# Fitting a minibinder to UPF0235 protein CF15_05690

The surface covered by the binder was a largely helical face of UPF0235 protein CF15_05690, from Thermoproteota, formed mainly by segments near the two ends of the chain.

Target sequence: MEWKGVHAVEEAIRAHIAEGDGYVDIQLYVKPDSSFTGLRMEAGELVFYTEEPPVQGRANASLVRFFSRLFGVSRSMVDIVYGAGSRTKRIRIKGVTADQVLEKLIEALRESEKR

Starting minibinder, 75 residues: SEEEEEEEEFRSNPLAAQLVAVAILRRKIRRWERRNGRPMSVAEKSAAFDRFEKRFEELRARGMTRAEIERYFLQ

Backbone model:
């Protein structure tokens, strides 16, 4: 097995987050109309898959629900701050730290890799 | 089952194995920091990461399951 190490994996995930005052932003690409809902790392990018179609805000709602559940915060703490009408999105999670976000992203990625 | 699926992915998917490894190491570091009352230094983390990666790869190459490796490191 070619071992890239925990440094490489953690750094790849960290490259997609930015911490602010009382919040963390996450950079994502969104793929709607998928066979599952979850988070994957593909070619160094964080990709959120959703079963919802990309219409009438359904994919955005799925994204907000997923991350609200993942971080244990209300949906009002999860905003799409850039790219609401595009597949490249930046979301903002209030009430979390960068370390909490990193831990939960690792969990979500592990869960999706079981499939 | 979920457990069987995770073990299969652990064996066959390098990213799945890396994610398991990073999760284990982060838990070991948190345990160390709680015990020692201070954060690990950059140098301490680097040395710990290198030792962990070598040992993790050895155990996985010997055919140990994800569950066995987690028990070995996290006891």
């Amino acid at each position: 097995m070619e071992w890239k190490g925990v440094h490489a994996v953690e750094e790849a995930i960290r490259a997609h987050i930015a911490e602010g005052d009382g919040y963390v932003d996450i950079q994502l690409y969104v793929k709607p109309d998928s066979s599952f809902t979850g988070l994957r790392m593909e070619a160094g990018e964080l990709v959120f898959y959703t079963e919802e179609p990309p219409v009438q805000g359904r994919a955005n709602a799925s994204l907000v629900r997923f991350f609200s559940r993942l971080f244990g915060v209300s949906r009002s703490m999860v905003d799409i701050v850039y790219g609401a009408g595009s597949r490249t999105k930046r979301i903002r999670i209030k009430g979390v730290t960068a370390d909490q976000v990193l831990e939960k992203l690792i969990e979500a990625l592990r869960e999706s890799e079981k499939r | 089952s979920e457990e069987e699926e995770e073990e299969e992915e652990f064996r066959s998917n390098p990213l799945a194995a890396q994610l398991v490894a990073v999760a284990i190491l982060r838990r070991k570091i948190r345990r160390w920091e709680r015990r020692n009352g201070r954060p690990m230094s950059v140098a301490e983390k680097s040395a710990a990461f290198d030792r962990f990666e070598k040992r993790f790869e050895e155990l996985r190459a010997r055919g140990m399951t994800r569950a066995e490796i987690e028990r070995y490191f996290l006891q």

All structures were generated by a model, and all effects on binding were predicted from them rather than measured. Each design was made from, and compared with, the best one so far, called the reference.

## 1. L19Y

Evaluation of L19Y suggested poorer predicted binding. Tyrosine added bulk and a hydroxyl group to binder helix 2, but neither version docked reliably, so contacts could not explain the loss. The starting design remained the reference.

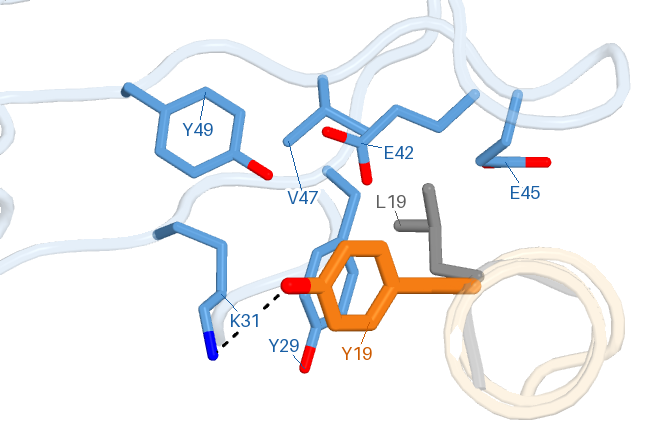
L19Y near target Tyr29, Val47 and Tyr49, with the old binder laid onto the new pose (old side chain gray, new orange, target residues blue). Each close-up shows one of several predicted models, with close polar atoms joined by dashes; some don't hold up in repeat predictions, and the text doesn't count them.

## 2. E2R/R60G

E2R/R60G was predicted to be affinity-neutral. It reversed a charge in helix 1 and put a flexible glycine in helix 3. The binder's placement stayed uncertain, and neither substitution was kept.

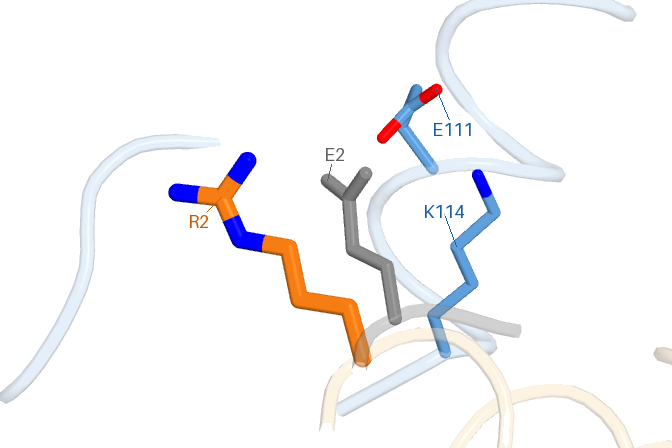
E2R with target Glu111 and Lys114.

## 3. L19V/E53I

Relative to the reference, L19V/E53I seemed to disfavor complex formation in the model. Valine and isoleucine are β-branched and may have suited helices 2 and 3 poorly, but there was no dependable complex to examine. Both were discarded.

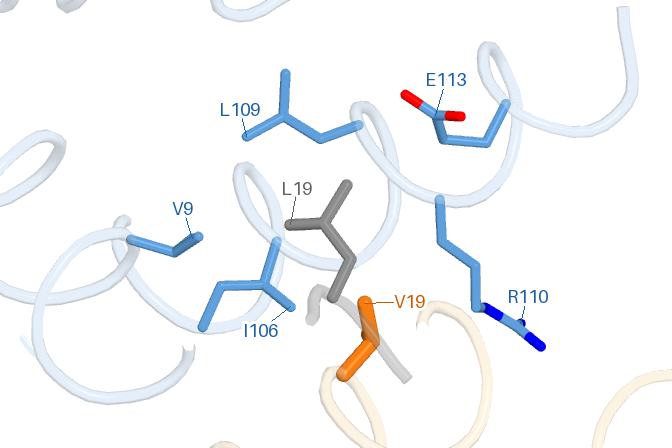
L19V with target Ile106, Leu109 and Arg110.

## 4. V22L/S46K

Under V22L/S46K, predicted affinity rose sharply, and a well-defined complex appeared. Leu22, in helix 2, nestled among target Val6, Val9, Glu10 and Ile106, while Lys46, in helix 3, lay against target Trp3. Leucine's longer reach plausibly suited this mostly nonpolar patch, and lysine's methylene groups can cover an aromatic ring. The pair entered the reference together.

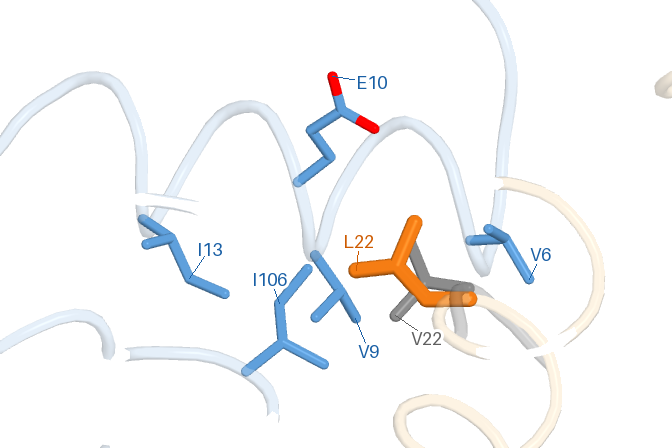
V22L with target Val6, Val9, Glu10, Ile13 and Ile106.

## 5. E6D/L22V

Modelling E6D/L22V suggested weaker binding. In helix 1, Glu6 had formed salt bridges with target Arg110 and Lys114, whereas the shorter aspartate merely rested against the latter. Val22 no longer reached target Glu10. Either shortening could have been responsible, and new polar bonds from binder Arg26 and Arg30 to target Asp99 did not compensate. The reference stood.

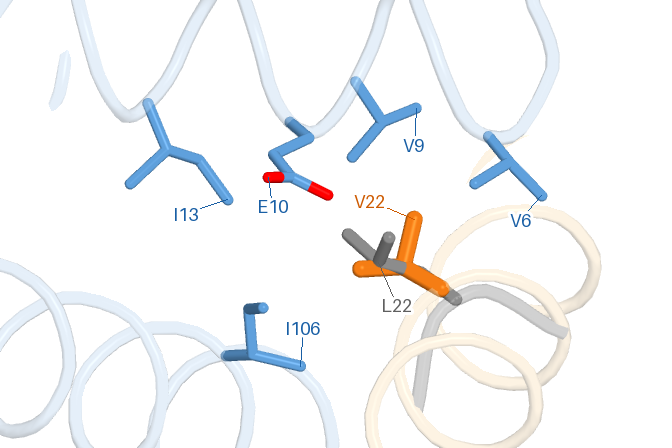
L22V with target Val6, Val9, Glu10, Ile13 and Ile106.

## 6. L15F/K45R

L15F/K45R was computed to be affinity-enhancing. Phe15, in helix 2, kept leucine's contacts with target Val9 and Glu113 and extended to target Met41, a good partner for an aromatic ring. In helix 3, Lys45 had only grazed target Trp3, but Arg45 formed a salt bridge with target Glu10, despite the positive charge of target Arg14 nearby. Either substitution may have helped, and both were kept.

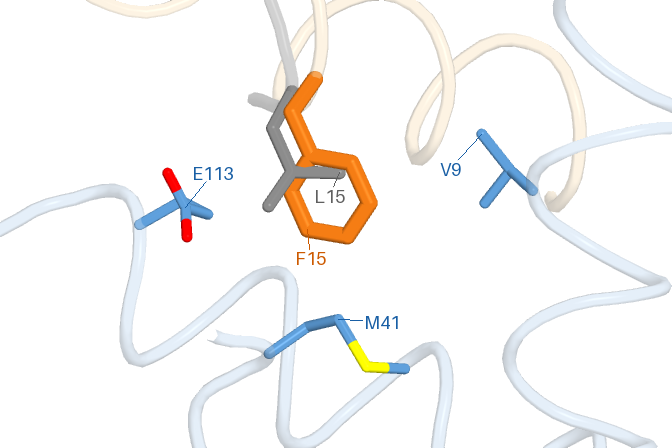
L15F with target Val9, Met41 and Glu113.

## 7. Q18L/V20T/E53D

Compared with the reference, Q18L/V20T/E53D was predicted to favor complex formation. In helix 2, Leu18 added target Trp3 to glutamine's contacts with target Gly5 and Val9, and Thr20 settled against target Arg110. In helix 3, Asp53 hydrogen-bonded to the backbone of target Val6, which glutamate had only brushed. Nonpolar burial and polar pairing could both have contributed, and all three substitutions were carried forward.

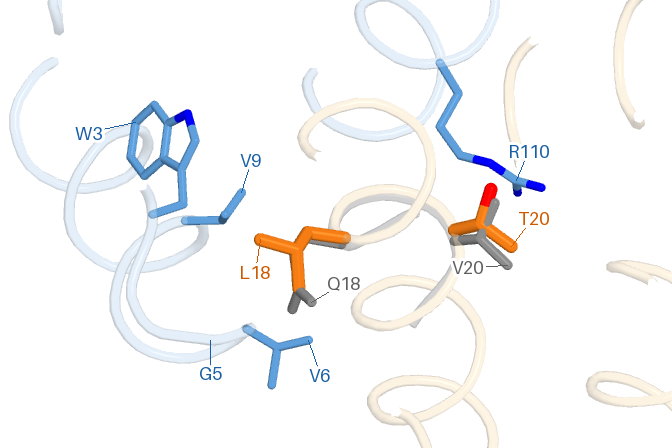
Q18L and V20T with target Trp3, Gly5, Val9 and Arg110.

## 8. A16D/L19Y

With A16D/L19Y, predicted affinity fell steeply, and the binder lost its defined placement. In helix 2, Ala16 had sat against target Glu113, and Leu19 against target Leu109 and Arg110. Aspartate may have repelled the glutamate, while tyrosine, also unfavorable in design 1, may have been too large. Neither was retained.

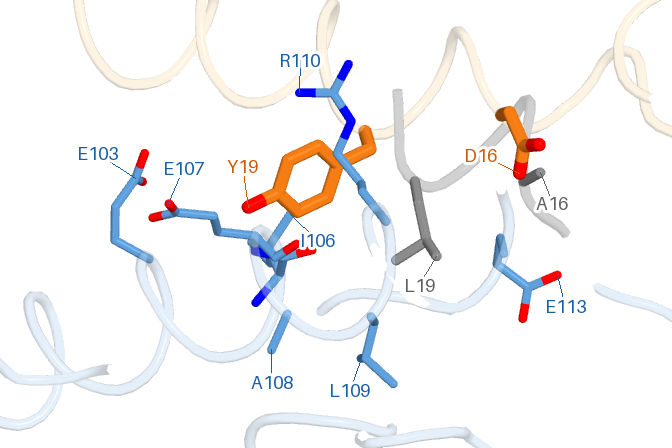
A16D/L19Y laid onto the earlier design's pose, with target Ile106, Leu109, Arg110 and Glu113.

## 9. F15M/R26W

Calculations on F15M/R26W pointed to poorer binding. Met15 lacked the ring's contacts with target Trp3 and Met41. Farther along helix 2, Arg26 had made salt bridges with target Glu10, Asp99 and Glu103. Tryptophan covered this acidic cluster and supplied a hydrogen bond, but offered no countercharge. Both losses plausibly mattered, and the pair was dropped.

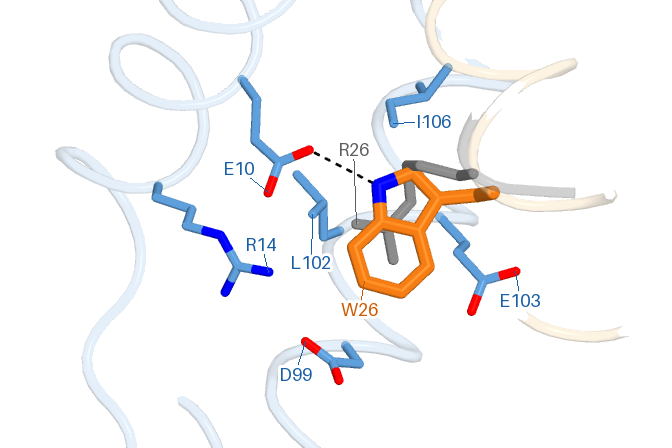
R26W with target Glu10, Asp99, Leu102 and Glu103.

## 10. E9Q/D53E

The prediction for E9Q/D53E was essentially neutral. In helix 1, Gln9 removed a negative charge beside target Glu113 and also touched target Lys114 and Arg115. Glu53 preserved the hydrogen bond to the backbone of target Val6 but left target Gly5. Small effects may have cancelled, and the reference was unchanged.

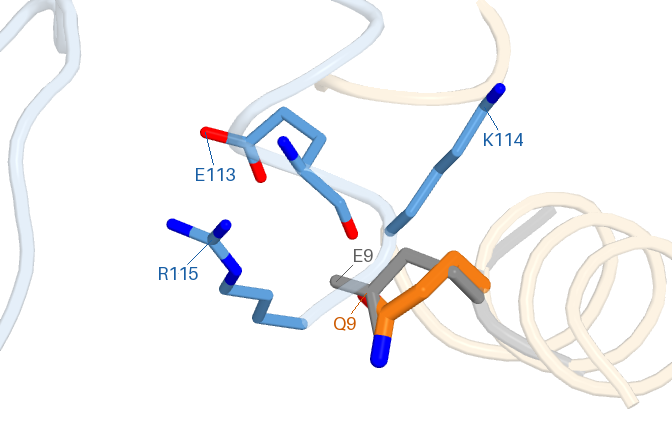
E9Q with target Glu113, Lys114 and Arg115.

## 11. N13H/A21L

N13H/A21L seemed to leave modelled complex formation unaffected. The binder's loop residue Asn13 had hydrogen-bonded to target Glu113, whereas histidine only skimmed target Met1. Position 21, in helix 2, stayed at the fringe of target Val6. The hydrogen bond thus appeared dispensable, but neither substitution was adopted.

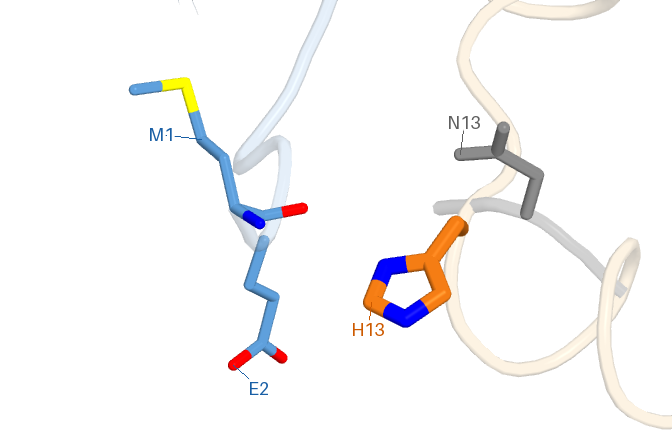
N13H with target Met1 and Glu2, the old binder laid onto the new pose.

## 12. A23M/F49S

Under A23M/F49S, predicted affinity held steady. Met23, in helix 2, kept alanine's contact with target Arg110 and added target Ile106. Ser49, in helix 3, gave up most of phenylalanine's coverage of target Val6, His7 and Glu10. A gain may have balanced a loss, or neither mattered much. The pair was set aside.

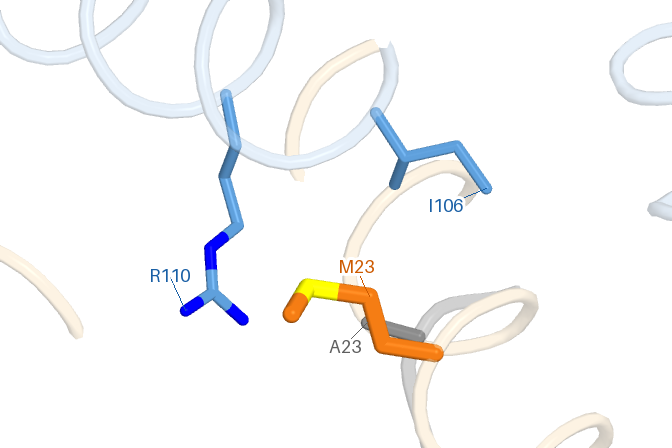
A23M with target Ile106 and Arg110.

## 13. E2H/E6D/F52I

Assessment of E2H/E6D/F52I indicated weaker predicted binding. Helix 1 lost its salt bridges to target Arg110 and Lys114, and Ile52, in helix 3, lost phenylalanine's contact with target Val6. None of the new residues engaged the target consistently, and the binder shifted, perhaps because both helices had loosened their hold. All three were rejected.

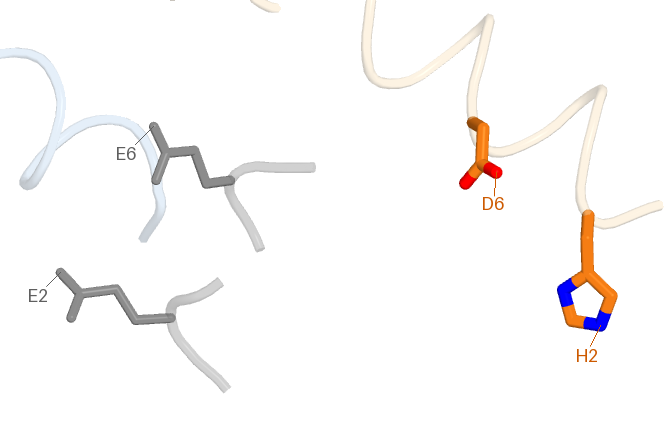
E2H and E6D, the old binder laid onto the new pose, with no target residue close enough to draw.

## 14. F15L/D53E

F15L/D53E was predicted to be affinity-reducing. Leu15 still met target Trp3 and Val9, but not target Met41 or Glu113. Glu53 hydrogen-bonded to the target backbone at His7 as well as Val6. Because D53E had been tolerated in design 10, loss of the ring was the likelier cause. The reference was retained.

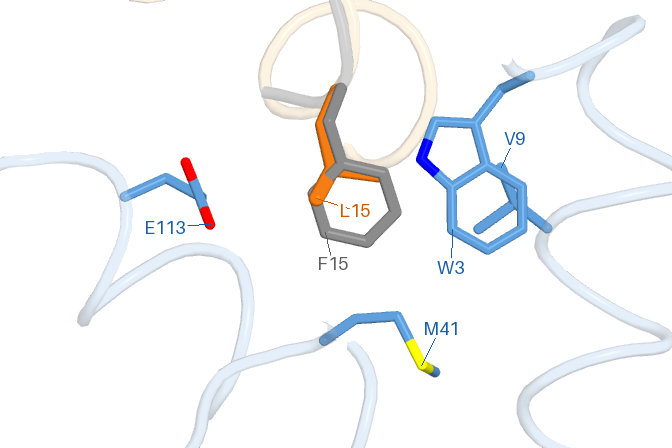
F15L with target Trp3, Val9, Met41 and Glu113.

## 15. E9L

Relative to the reference, E9L was expected to favor complex formation. Glu9 had placed its negative charge beside target Glu113, whereas leucine lay along both that residue and target Lys114. Glutamine had also removed the charge in design 10, alongside D53E, without net benefit. Nonpolar packing against the stems of these long target side chains therefore probably contributed. Leu9 joined the reference.

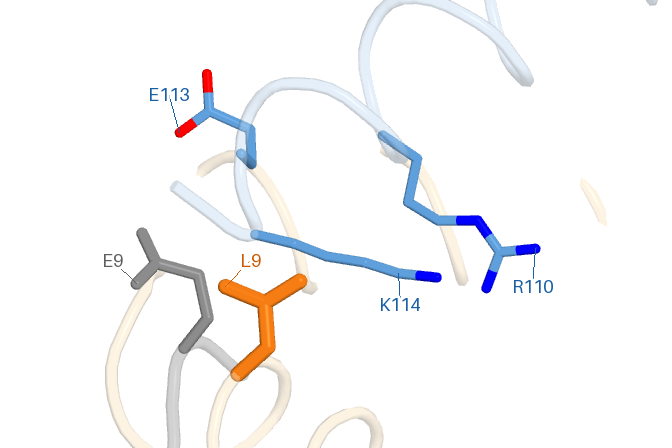
E9L with target Arg110, Glu113 and Lys114.

## 16. L25Y

With L25Y, computed affinity went down. Leu25, in helix 2, had made only glancing contact with target Val6, and tyrosine found no stable partner. Binder Arg45 also lost its salt bridge to target Glu10, suggesting an indirect disturbance by the larger side chain. Leucine stayed.

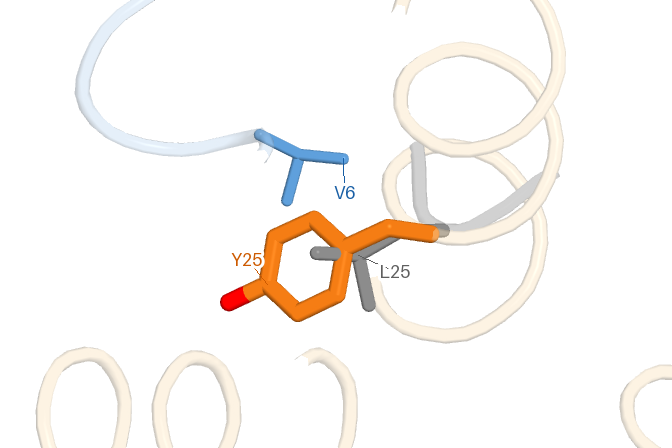
L25Y with target Val6.

## 17. F15L/A17K

Modelling F15L/A17K suggested poorer binding. Leu15 again fell short of target Met41 and Glu113, while position 17, also in helix 2, had no lasting target contact as either alanine or lysine. The missing ring was the simplest explanation, and neither substitution was kept.

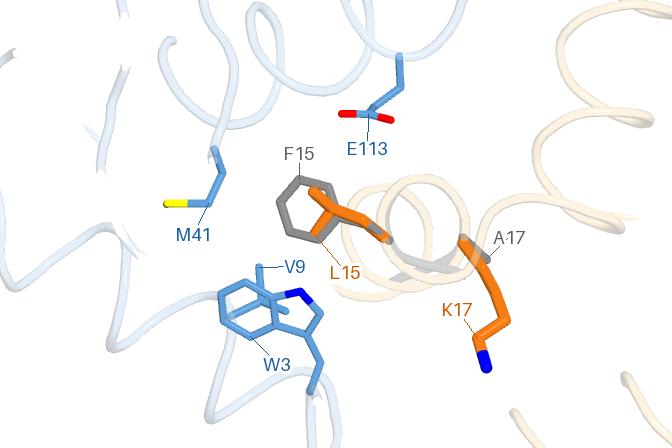
F15L/A17K with target Trp3, Val9, Met41 and Glu113.

## 18. F15M/D53M

F15M/D53M was predicted to be strongly affinity-reducing. Met15 lost contact with target Trp3 and Met41. Met53 touched target Met1, Trp3 and Val6 but did not reproduce aspartate's hydrogen bond to the target backbone. Removing an aromatic and a polar anchor together may explain the size of the decline. Both were discarded.

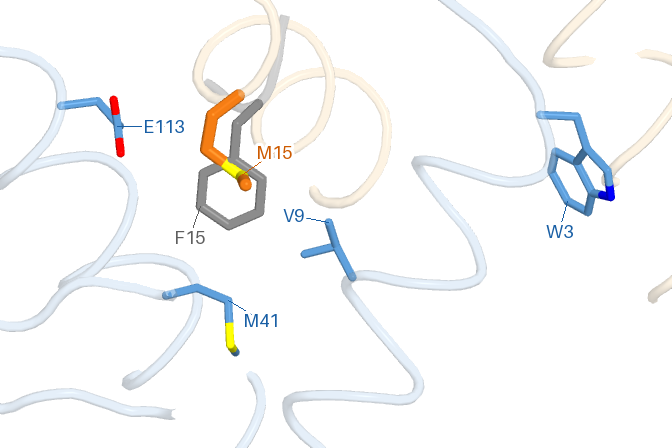
F15M with target Trp3, Val9, Met41 and Glu113.

## The resulting design

Design 15 was the best overall, with far better predicted binding than the start and a confidently modelled interface. It carried E9L/L15F/Q18L/V20T/V22L/K45R/S46K/E53D.

Final sequence: SEEEEEEELFRSNPFAALLTALAILRRKIRRWERRNGRPMSVAERKAAFDRFDKRFEELRARGMTRAEIERYFLQ

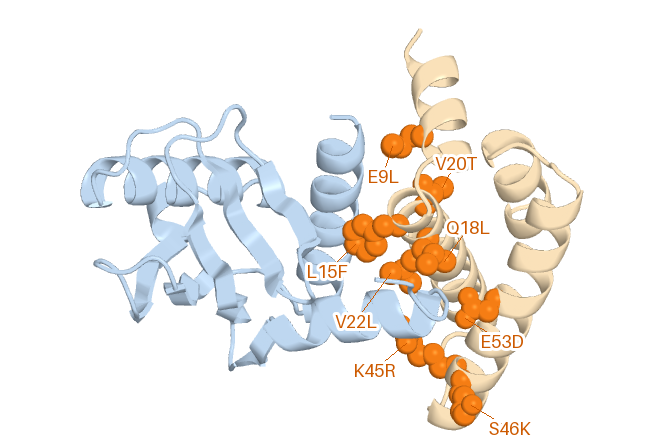
The final complex, with the target pale blue, the binder pale orange and side chains that differ from the start as orange spheres.

## What the target asked of a binder

The predictions favored a nonpolar ridge on binder helix 2. It comprised aromatic Phe15 reaching target Trp3 and Met41, with leucines at 18, 19 and 22 covering the patch around target Val9, Ile106 and Leu109. On helix 1, they favored leucine at position 9, the only gain traced to a single substitution. The other favorable substitutions came in groups, so their individual roles were inferred.

Around this core, the favored designs matched the target's polar groups. Binder Glu2 and Glu6 faced the basic patch at target Arg110 and Lys114, and binder arginines at 26, 30 and 45 faced target Glu10, Asp99 and Glu103. A carboxylate at binder position 53 accepted a hydrogen bond from the backbone of target Val6.

The predictions disfavored tyrosine at binder positions 19 and 25. They also went against combinations that removed the ring at 15, shortened Glu6, placed an acid at 16, or exchanged the charge at 26 or 53 for a nonpolar side chain.